The target is aklanonic acid methyl ester cyclase DnrD from Legionellaceae.

Target sequence: MTNAIEKTVRRVFDEMWNQQNAALADELFSPKTSIHFSYDQAANLQDFKEALLQWYRAFPDLTHSIDDLFVSGDKVVTRWHGHGTHRNEFSGIPATGISVFYSGITIFRLDHNQQIAEAWVYSDLNDMITKMQQSQK

Starting minibinder: SKVKEALELQRRLMAKQQQQAYEYAVAAGKDSPEGIAKIDQFFAEMRAVFESVFDDLLAMEAAQ

None of these binders has been made or tested; their structures and binding effects are all predictions.

## Mutant 1

How does the starting binder, the first parent, fare with tryptophan in place of Gln10, isoleucine in place of Phe42 and glutamine in place of Leu57?

Result: It becomes a poorer predicted binder. Positions 10 (first helix) and 42 (second helix) keep their target partners, Ile105 and Tyr122 for the former and Tyr39 for the latter. Gln57 stays against the target's Phe70 but trades contact with Ser72 for a hydrogen bond to Val71's backbone, perhaps a poor exchange for leucine's nonpolar surface.

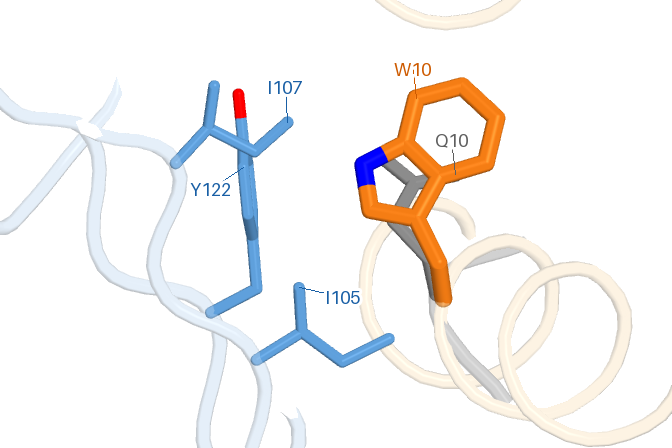
Tryptophan (orange) replaces Gln10 (gray) near the target's Ile105, Ile107 and Tyr122 (blue). The close-ups each come from a single predicted structure, whose polar contacts are dashed; a bond that most other predictions lack is treated as absent in the text.

## Mutant 2

What follows from serine in place of Ala6, leucine in place of Val49 and phenylalanine in place of Leu57?

Result: This is a poorer predicted binder than the parent. Ser6 adds a hydrogen bond to the target's Asp68 and Leu49 reaches its Lys75, but Phe57 loses its Ser72. The binder's Gln20 also stops bonding to target Asn126. No single replacement can be blamed.

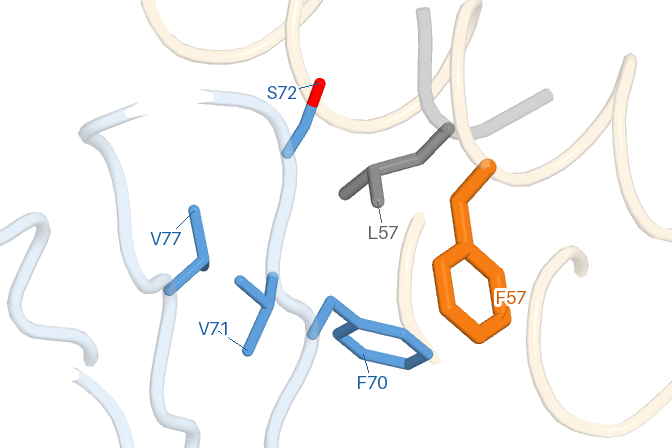
Phenylalanine replaces Leu57 near target Phe70 and Ser72.

## Mutant 3

What about arginine in place of Lys2, arginine in place of Gln10 and isoleucine in place of Phe42?

Result: The mutant is a poorer predicted binder. Arg2 preserves the salt bridge to target Asp68 and bonds to the neighboring Asp67 backbone, while Ile42 still meets target Tyr39. Arg10, however, only grazes the target's Ile105 and Tyr122, a largely nonpolar patch that may suit a charge badly.

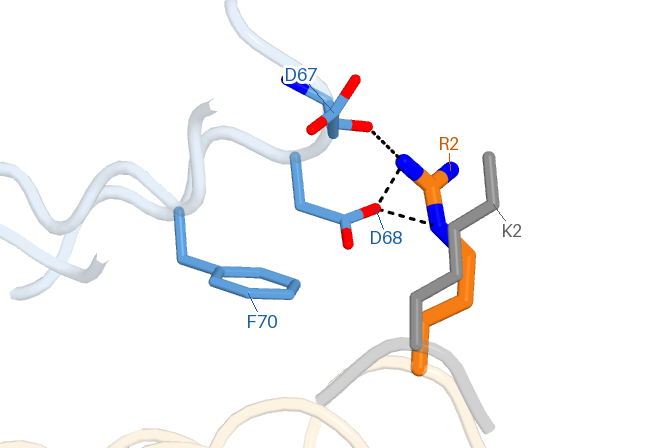
Arginine replaces Lys2 near target Asp67, Asp68 and Phe70.

## Mutant 4

How does tyrosine in place of Asp56, late in the second helix, compare?

Result: It makes a far poorer predicted binder. Aspartate hydrogen-bonds to the target's Ser72, whereas tyrosine merely rests against it. Along the first helix, Lys2, Leu9 and Leu13 each lose a contact, suggesting that the bulky ring disturbs how the whole binder sits.

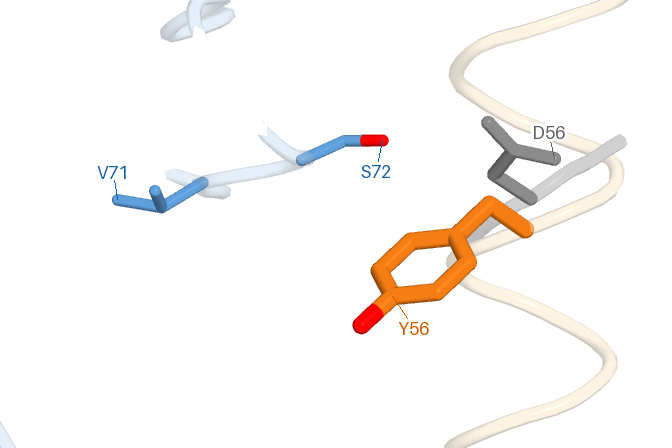
Tyrosine replaces Asp56 near target Val71 and Ser72.

## Mutant 5

What happens with asparagine in place of Leu9, valine in place of Ala21 and arginine in place of Met60?

Result: A far poorer predicted binder emerges. Leu9 lies against the target's Arg79 and Ile105, but the shorter, polar asparagine holds nothing steadily, a plausible source of the loss. The binder shifts, and its Lys2 and Val3 leave target Phe70. Val21 still touches target Tyr39, and Arg60 bonds to the target's Val71 backbone.

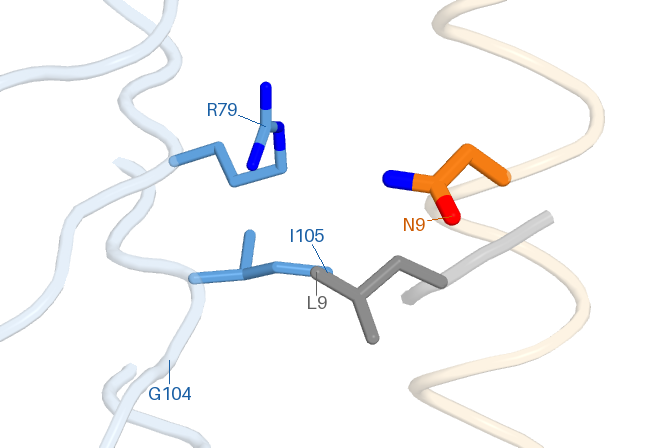
Asparagine replaces Leu9 near target Arg79, Gly104 and Ile105.

## Mutant 6

Consider tyrosine in place of Leu13, asparagine in place of Val53 and methionine in place of Leu57. What is the effect?

Result: This is a far poorer predicted binder, and it cannot be placed reliably on the target. In the parent, Leu13 nestles against target Gly104, Tyr122 and Ser123, Val53 against Lys75, and Leu57 against Phe70 and Ser72. Crowding at 13 or polarity at 53 could be responsible.

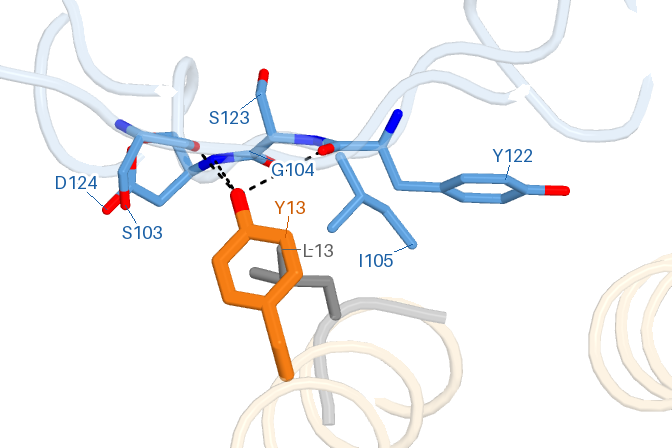
Tyrosine replaces Leu13 near target Gly104, Tyr122 and Ser123.

## Mutant 7

How do histidine in place of Ala6, phenylalanine in place of Leu9 and valine in place of Gln20 affect the first helix?

Result: They give a poorer predicted binder. His6 hydrogen-bonds to target Asp68, but Phe9 keeps only target Arg79, losing Ile105, and valine cannot reproduce the bond from Gln20 to target Asn126. The binder moves, possibly to accommodate the rings.

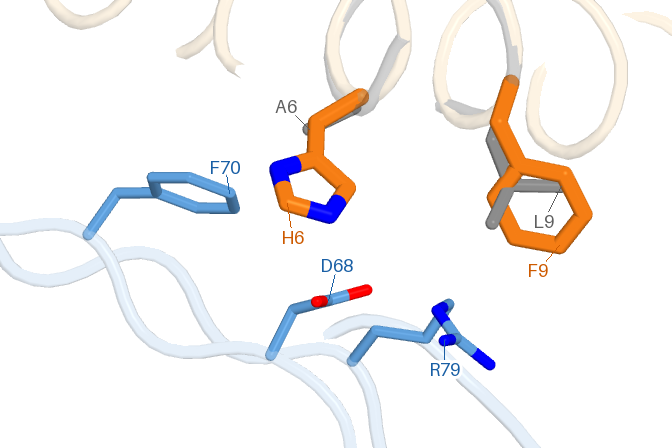
Histidine replaces Ala6 and phenylalanine replaces Leu9 near target Asp68, Phe70 and Arg79, with the parent overlaid on the new pose.

## Mutant 8

What does glutamate in place of Lys2 do?

Result: It yields a better predicted binder and becomes the parent. The charge reversal removes the salt bridge to target Asp68 and the contact with Phe70, leaving Glu2 without a steady partner. The binder resettles, bringing its Gln10 and Leu13 onto target Arg79 and its Gln17 into a hydrogen bond with the target's Tyr122 backbone. The contacts do not clearly explain the gain, but that salt bridge appears dispensable.

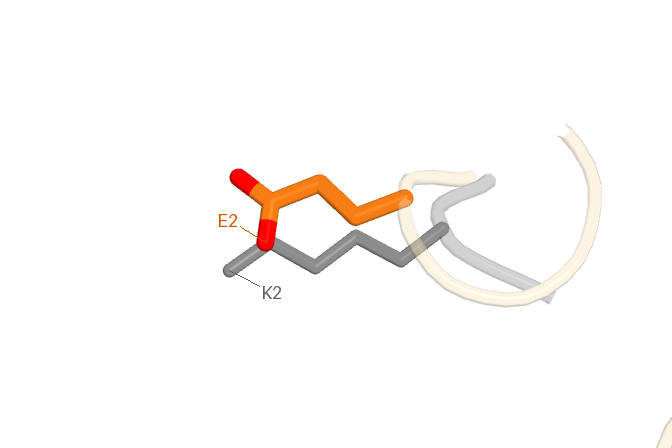
Glutamate replaces Lys2, with the former parent overlaid on the new pose and no target residue near enough to draw.

## Mutant 9

How does the new parent respond to valine in place of Gly35, in the second helix?

Result: It turns into a poorer predicted binder. Valine reaches target Tyr39, where glycine has no lasting contact. However, the binder's Glu45 now lies near the target's Glu118, and repulsion between them may outweigh the added packing.

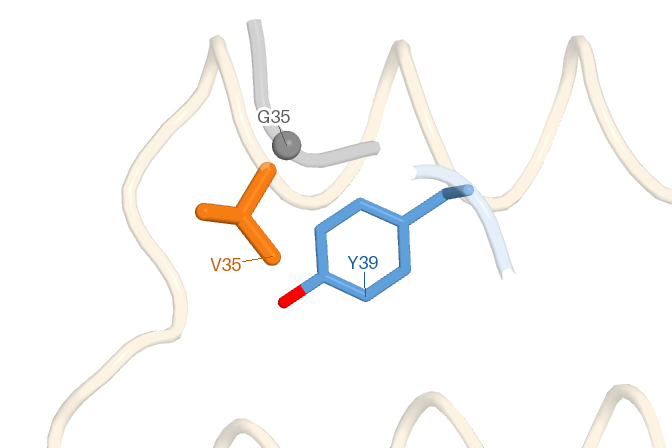
Valine replaces Gly35 near target Tyr39.

## Mutant 10

What comes of methionine in place of Leu9, alanine in place of Lys38 and glutamine in place of Met46?

Result: The mutant is a better predicted binder and takes over as parent. Where Leu9 touches only target Arg79, flexible Met9 also spreads along Ser103, Gly104 and Ile105. Gln46 trades methionine's contacts with target Ile105, Ile107 and Trp120 for a hydrogen bond to Tyr122. Position 38 remains marginal, so the other replacements seem likelier contributors. The pose shifts again, putting Glu2 against target Phe70 and the like-charged Asp68.

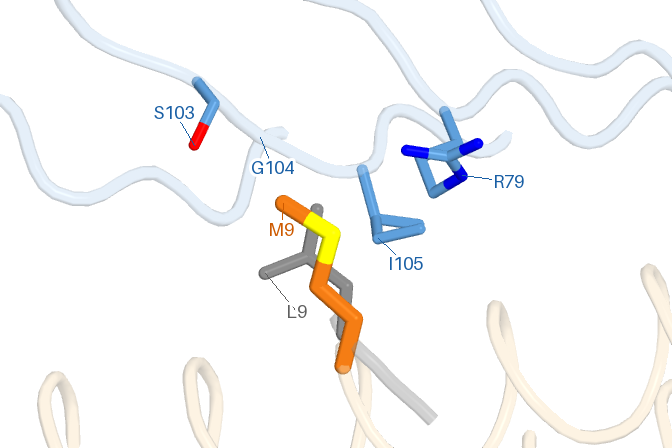
Methionine replaces Leu9 near target Arg79, Ser103, Gly104 and Ile105, with the former parent overlaid on the new pose.

## Mutant 11

What if the binder has glutamate in place of Lys16, methionine in place of Ala38 and tyrosine in place of Asp56?

Result: It is a far poorer predicted binder, with no dependable pose. Lys16 forms a salt bridge with target Asp127, which glutamate would be expected to repel. Yet Tyr56 was already costly alone, so the charge reversal cannot be singled out. Ala38 and Asp56 hardly touch the target in this parent.

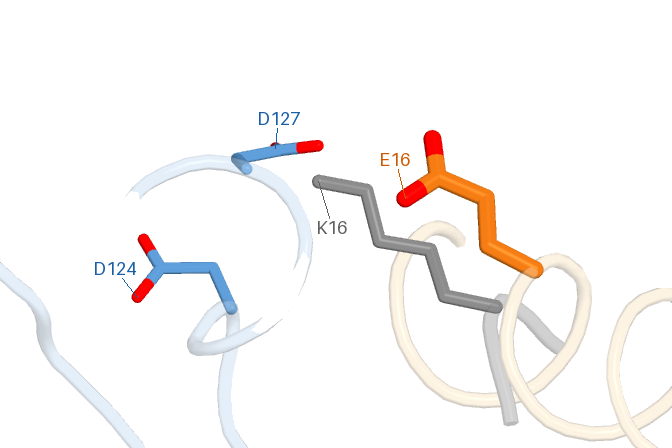
Glutamate replaces Lys16 near target Asp124 and Asp127.

## Mutant 12

Does arginine in place of Gln20 change anything?

Result: Predicted binding is about the same, and the parent stays. Arginine still leans on target Asn126 but loses the hydrogen bond, suggesting that this bond matters little while a long side chain maintains contact.

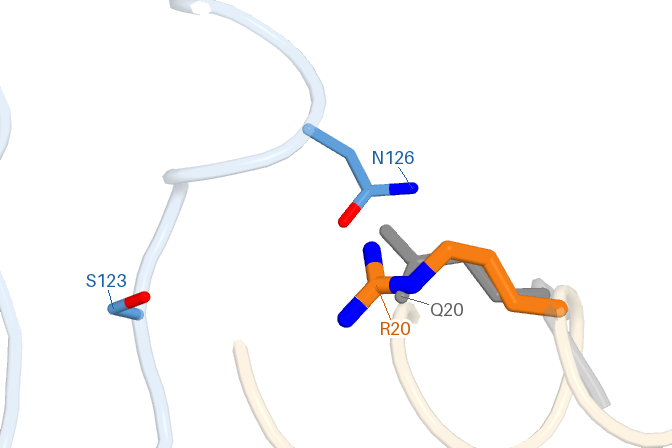
Arginine replaces Gln20 near target Ser123 and Asn126.

## Mutant 13

What is the effect of tyrosine in place of Gln17?

Result: The mutant is a comparable predicted binder and is not kept. Both side chains touch the target's Ser38 and Tyr122. Glutamine bonds to the target backbone at Phe37 and Val121, tyrosine at Ser123, so one anchor may stand in for the others.

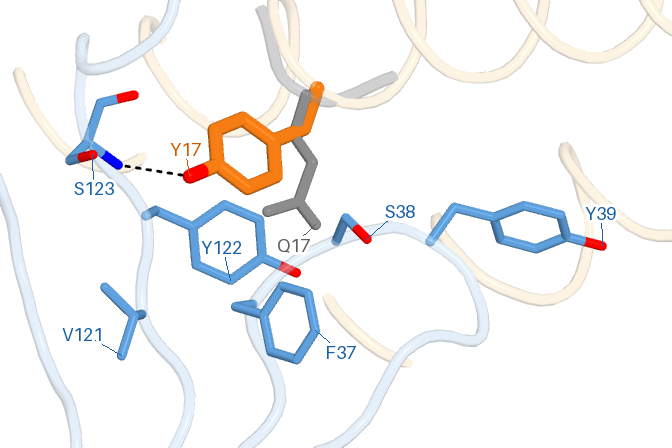
Tyrosine replaces Gln17 near target Phe37, Ser38, Val121, Tyr122 and Ser123.

## Mutant 14

How does the second helix fare with lysine in place of Ala38, serine in place of Phe42 and alanine in place of Phe50?

Result: These make a better predicted binder, which becomes the parent. Ser42 keeps contact with target Tyr39 and adds a hydrogen bond to its backbone. Ala50 gives up phenylalanine's packing against target Ile107, Trp120 and Tyr122, only brushing Ile107, and Lys38 has no steady partner. Smaller side chains may let the helix settle better: the binder's Gln46 now bonds to the target's Ser38 backbone, and its Val49 meets target Trp120.

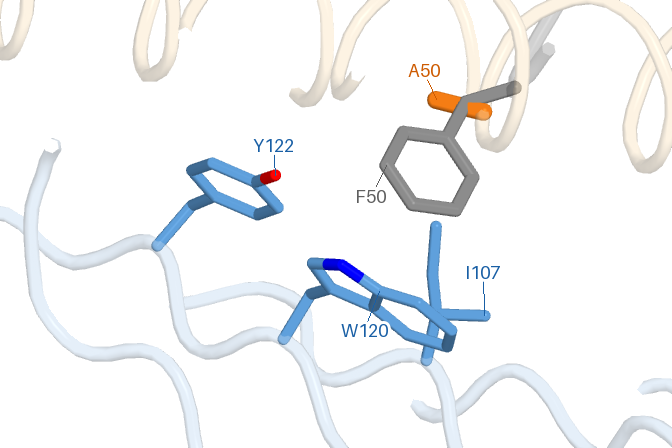
Alanine replaces Phe50 near target Ile107, Trp120 and Tyr122.

## Mutant 15

What about aspartate in place of Glu2, serine in place of Ala6 and methionine in place of Gln20?

Result: Neither a better nor a poorer predicted binder results, so the parent remains. Asp2 still touches target Phe70 and sits near Asp68, while Ser6 has only faint contacts. Met20, like arginine earlier, touches target Asn126 without a hydrogen bond.

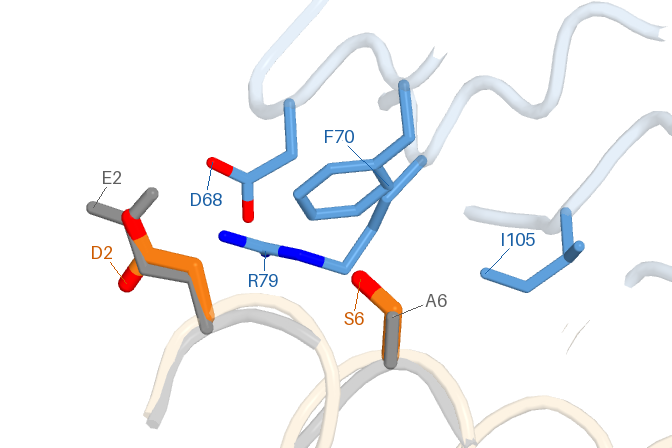
Aspartate replaces Glu2 and serine replaces Ala6 near target Asp68, Phe70, Arg79 and Ile105.

## Mutant 16

How does histidine in place of Gln17 compare?

Result: It is a similar predicted binder and is set aside. Histidine stays against target Tyr122 and moves the backbone hydrogen bond from target Val121 to Ser123, much as tyrosine does. The binder's Gln46 loses its bond to target Ser38 without evident cost.

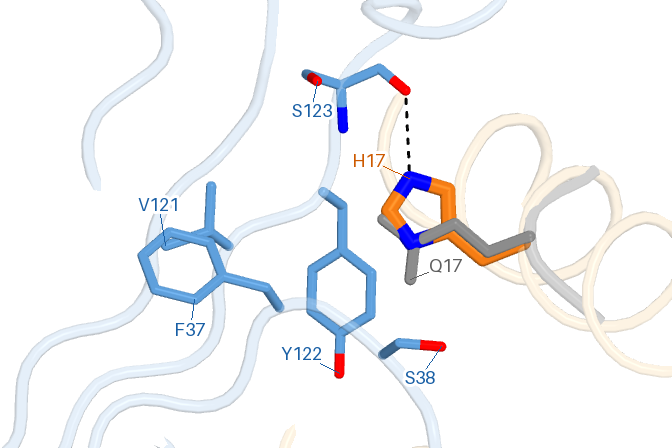
Histidine replaces Gln17 near target Val121, Tyr122 and Ser123.

## Mutant 17

What follows from phenylalanine in place of Gln10, valine in place of Ile39 and tyrosine in place of Ser42?

Result: The outcome is a poorer predicted binder. Phe10 keeps target Ile105 and Tyr122, and Val39 and Tyr42 both touch target Tyr39. Position 42 now bonds to the target backbone at Ser38 instead of Tyr39, and the binder's Gln46 loses its own bond to Ser38. Added bulk may be unwelcome, though these modest contact changes do not settle the cause.

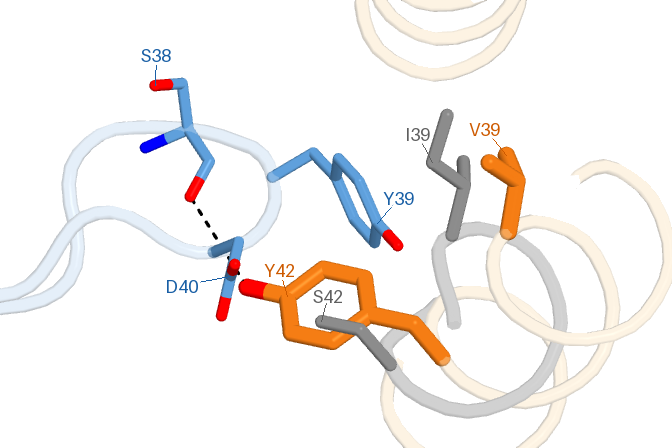
Tyrosine replaces Ser42 and valine replaces Ile39 near target Ser38, Tyr39 and Asp40.

## Mutant 18

What does glutamine in place of Met60, near the binder's end, do?

Result: Predicted binding hardly changes, and the parent is retained. Either side chain only skims the target's Val71 and Ser72, consistent with a peripheral position. The binder's Asp56 regains its hydrogen bond to Ser72 without clear benefit.

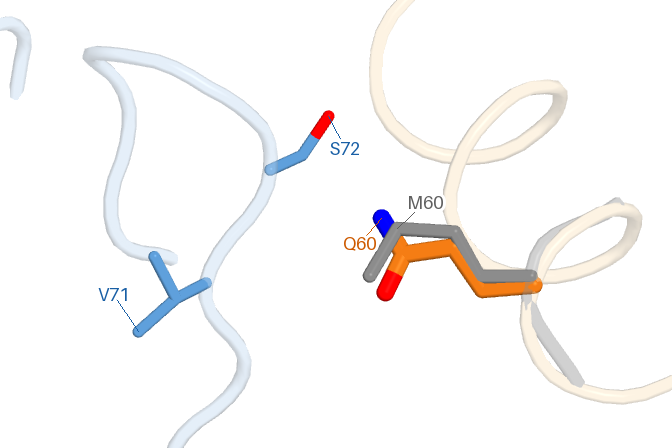
Glutamine replaces Met60 near target Val71 and Ser72.

## Mutant 19

How does the binder fare with lysine in place of Ile39, alanine in place of Val53 and isoleucine in place of Leu57?

Result: It is a poorer predicted binder. Lys39 abandons the target's Tyr39, Ala53 moves from target Lys75 to Ile107, and Ile57 keeps target Phe70 while swapping Ser72 for Val77. The binder's Gln17 also loses target Val121 and Tyr122. Losing nonpolar cover on the Tyr39 ring may contribute.

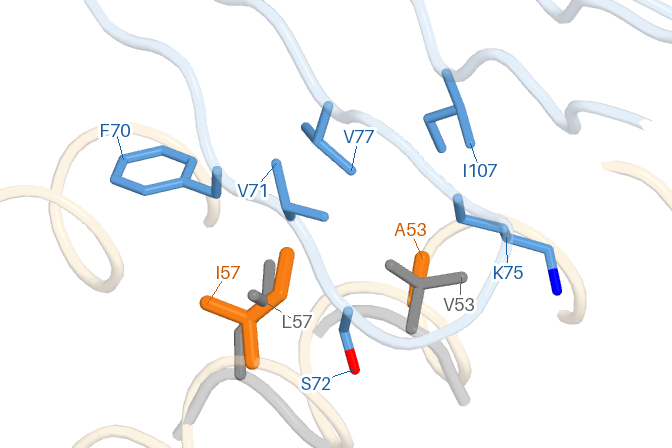
Isoleucine replaces Leu57 and alanine replaces Val53 near target Phe70, Ser72, Lys75, Val77 and Ile107.

## What the target wants

The best design is mutant 14, a far better predicted binder than the start, with a confidently modelled interface. It carries Glu2, Met9, Ser42, Gln46 and Ala50, with position 38 back to lysine.

Final sequence: SEVKEALEMQRRLMAKQQQQAYEYAVAAGKDSPEGIAKIDQSFAEQRAVAESVFDDLLAMEAAQ

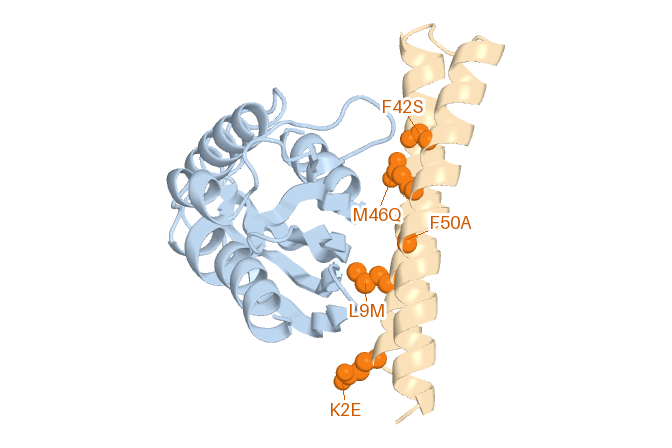
The final complex shows the target in pale blue, the binder in pale orange and side chains that differ from the start as orange spheres.

On the binder's first helix, the predictions favor an acidic residue at 2, flexible methionine at 9 across target Arg79 and Ser103 to Ile105, and glutamine at 10 and leucine at 13 against target Tyr122. Lys16 pairs with target Asp127. Position 17 accepts several side chains that hydrogen-bond to the target backbone, and 20 accepts long ones that reach target Asn126.

On the second helix, they favor Ile39 and small, polar Ser42 at target Tyr39, Gln46 bonding to target Tyr122, and alanine at 50. Val49, Val53, Phe54 and Leu57 supply nonpolar cover for the target's Trp120, Lys75, Val77 and Phe70, respectively.

The clearest things to avoid are tyrosine at 56 and valine at 35, each unfavorable alone. Combined replacements also caution against asparagine at 9, rings at 9, 10 or 13, acid at 16 and replacing Leu57, though their separate effects remain uncertain.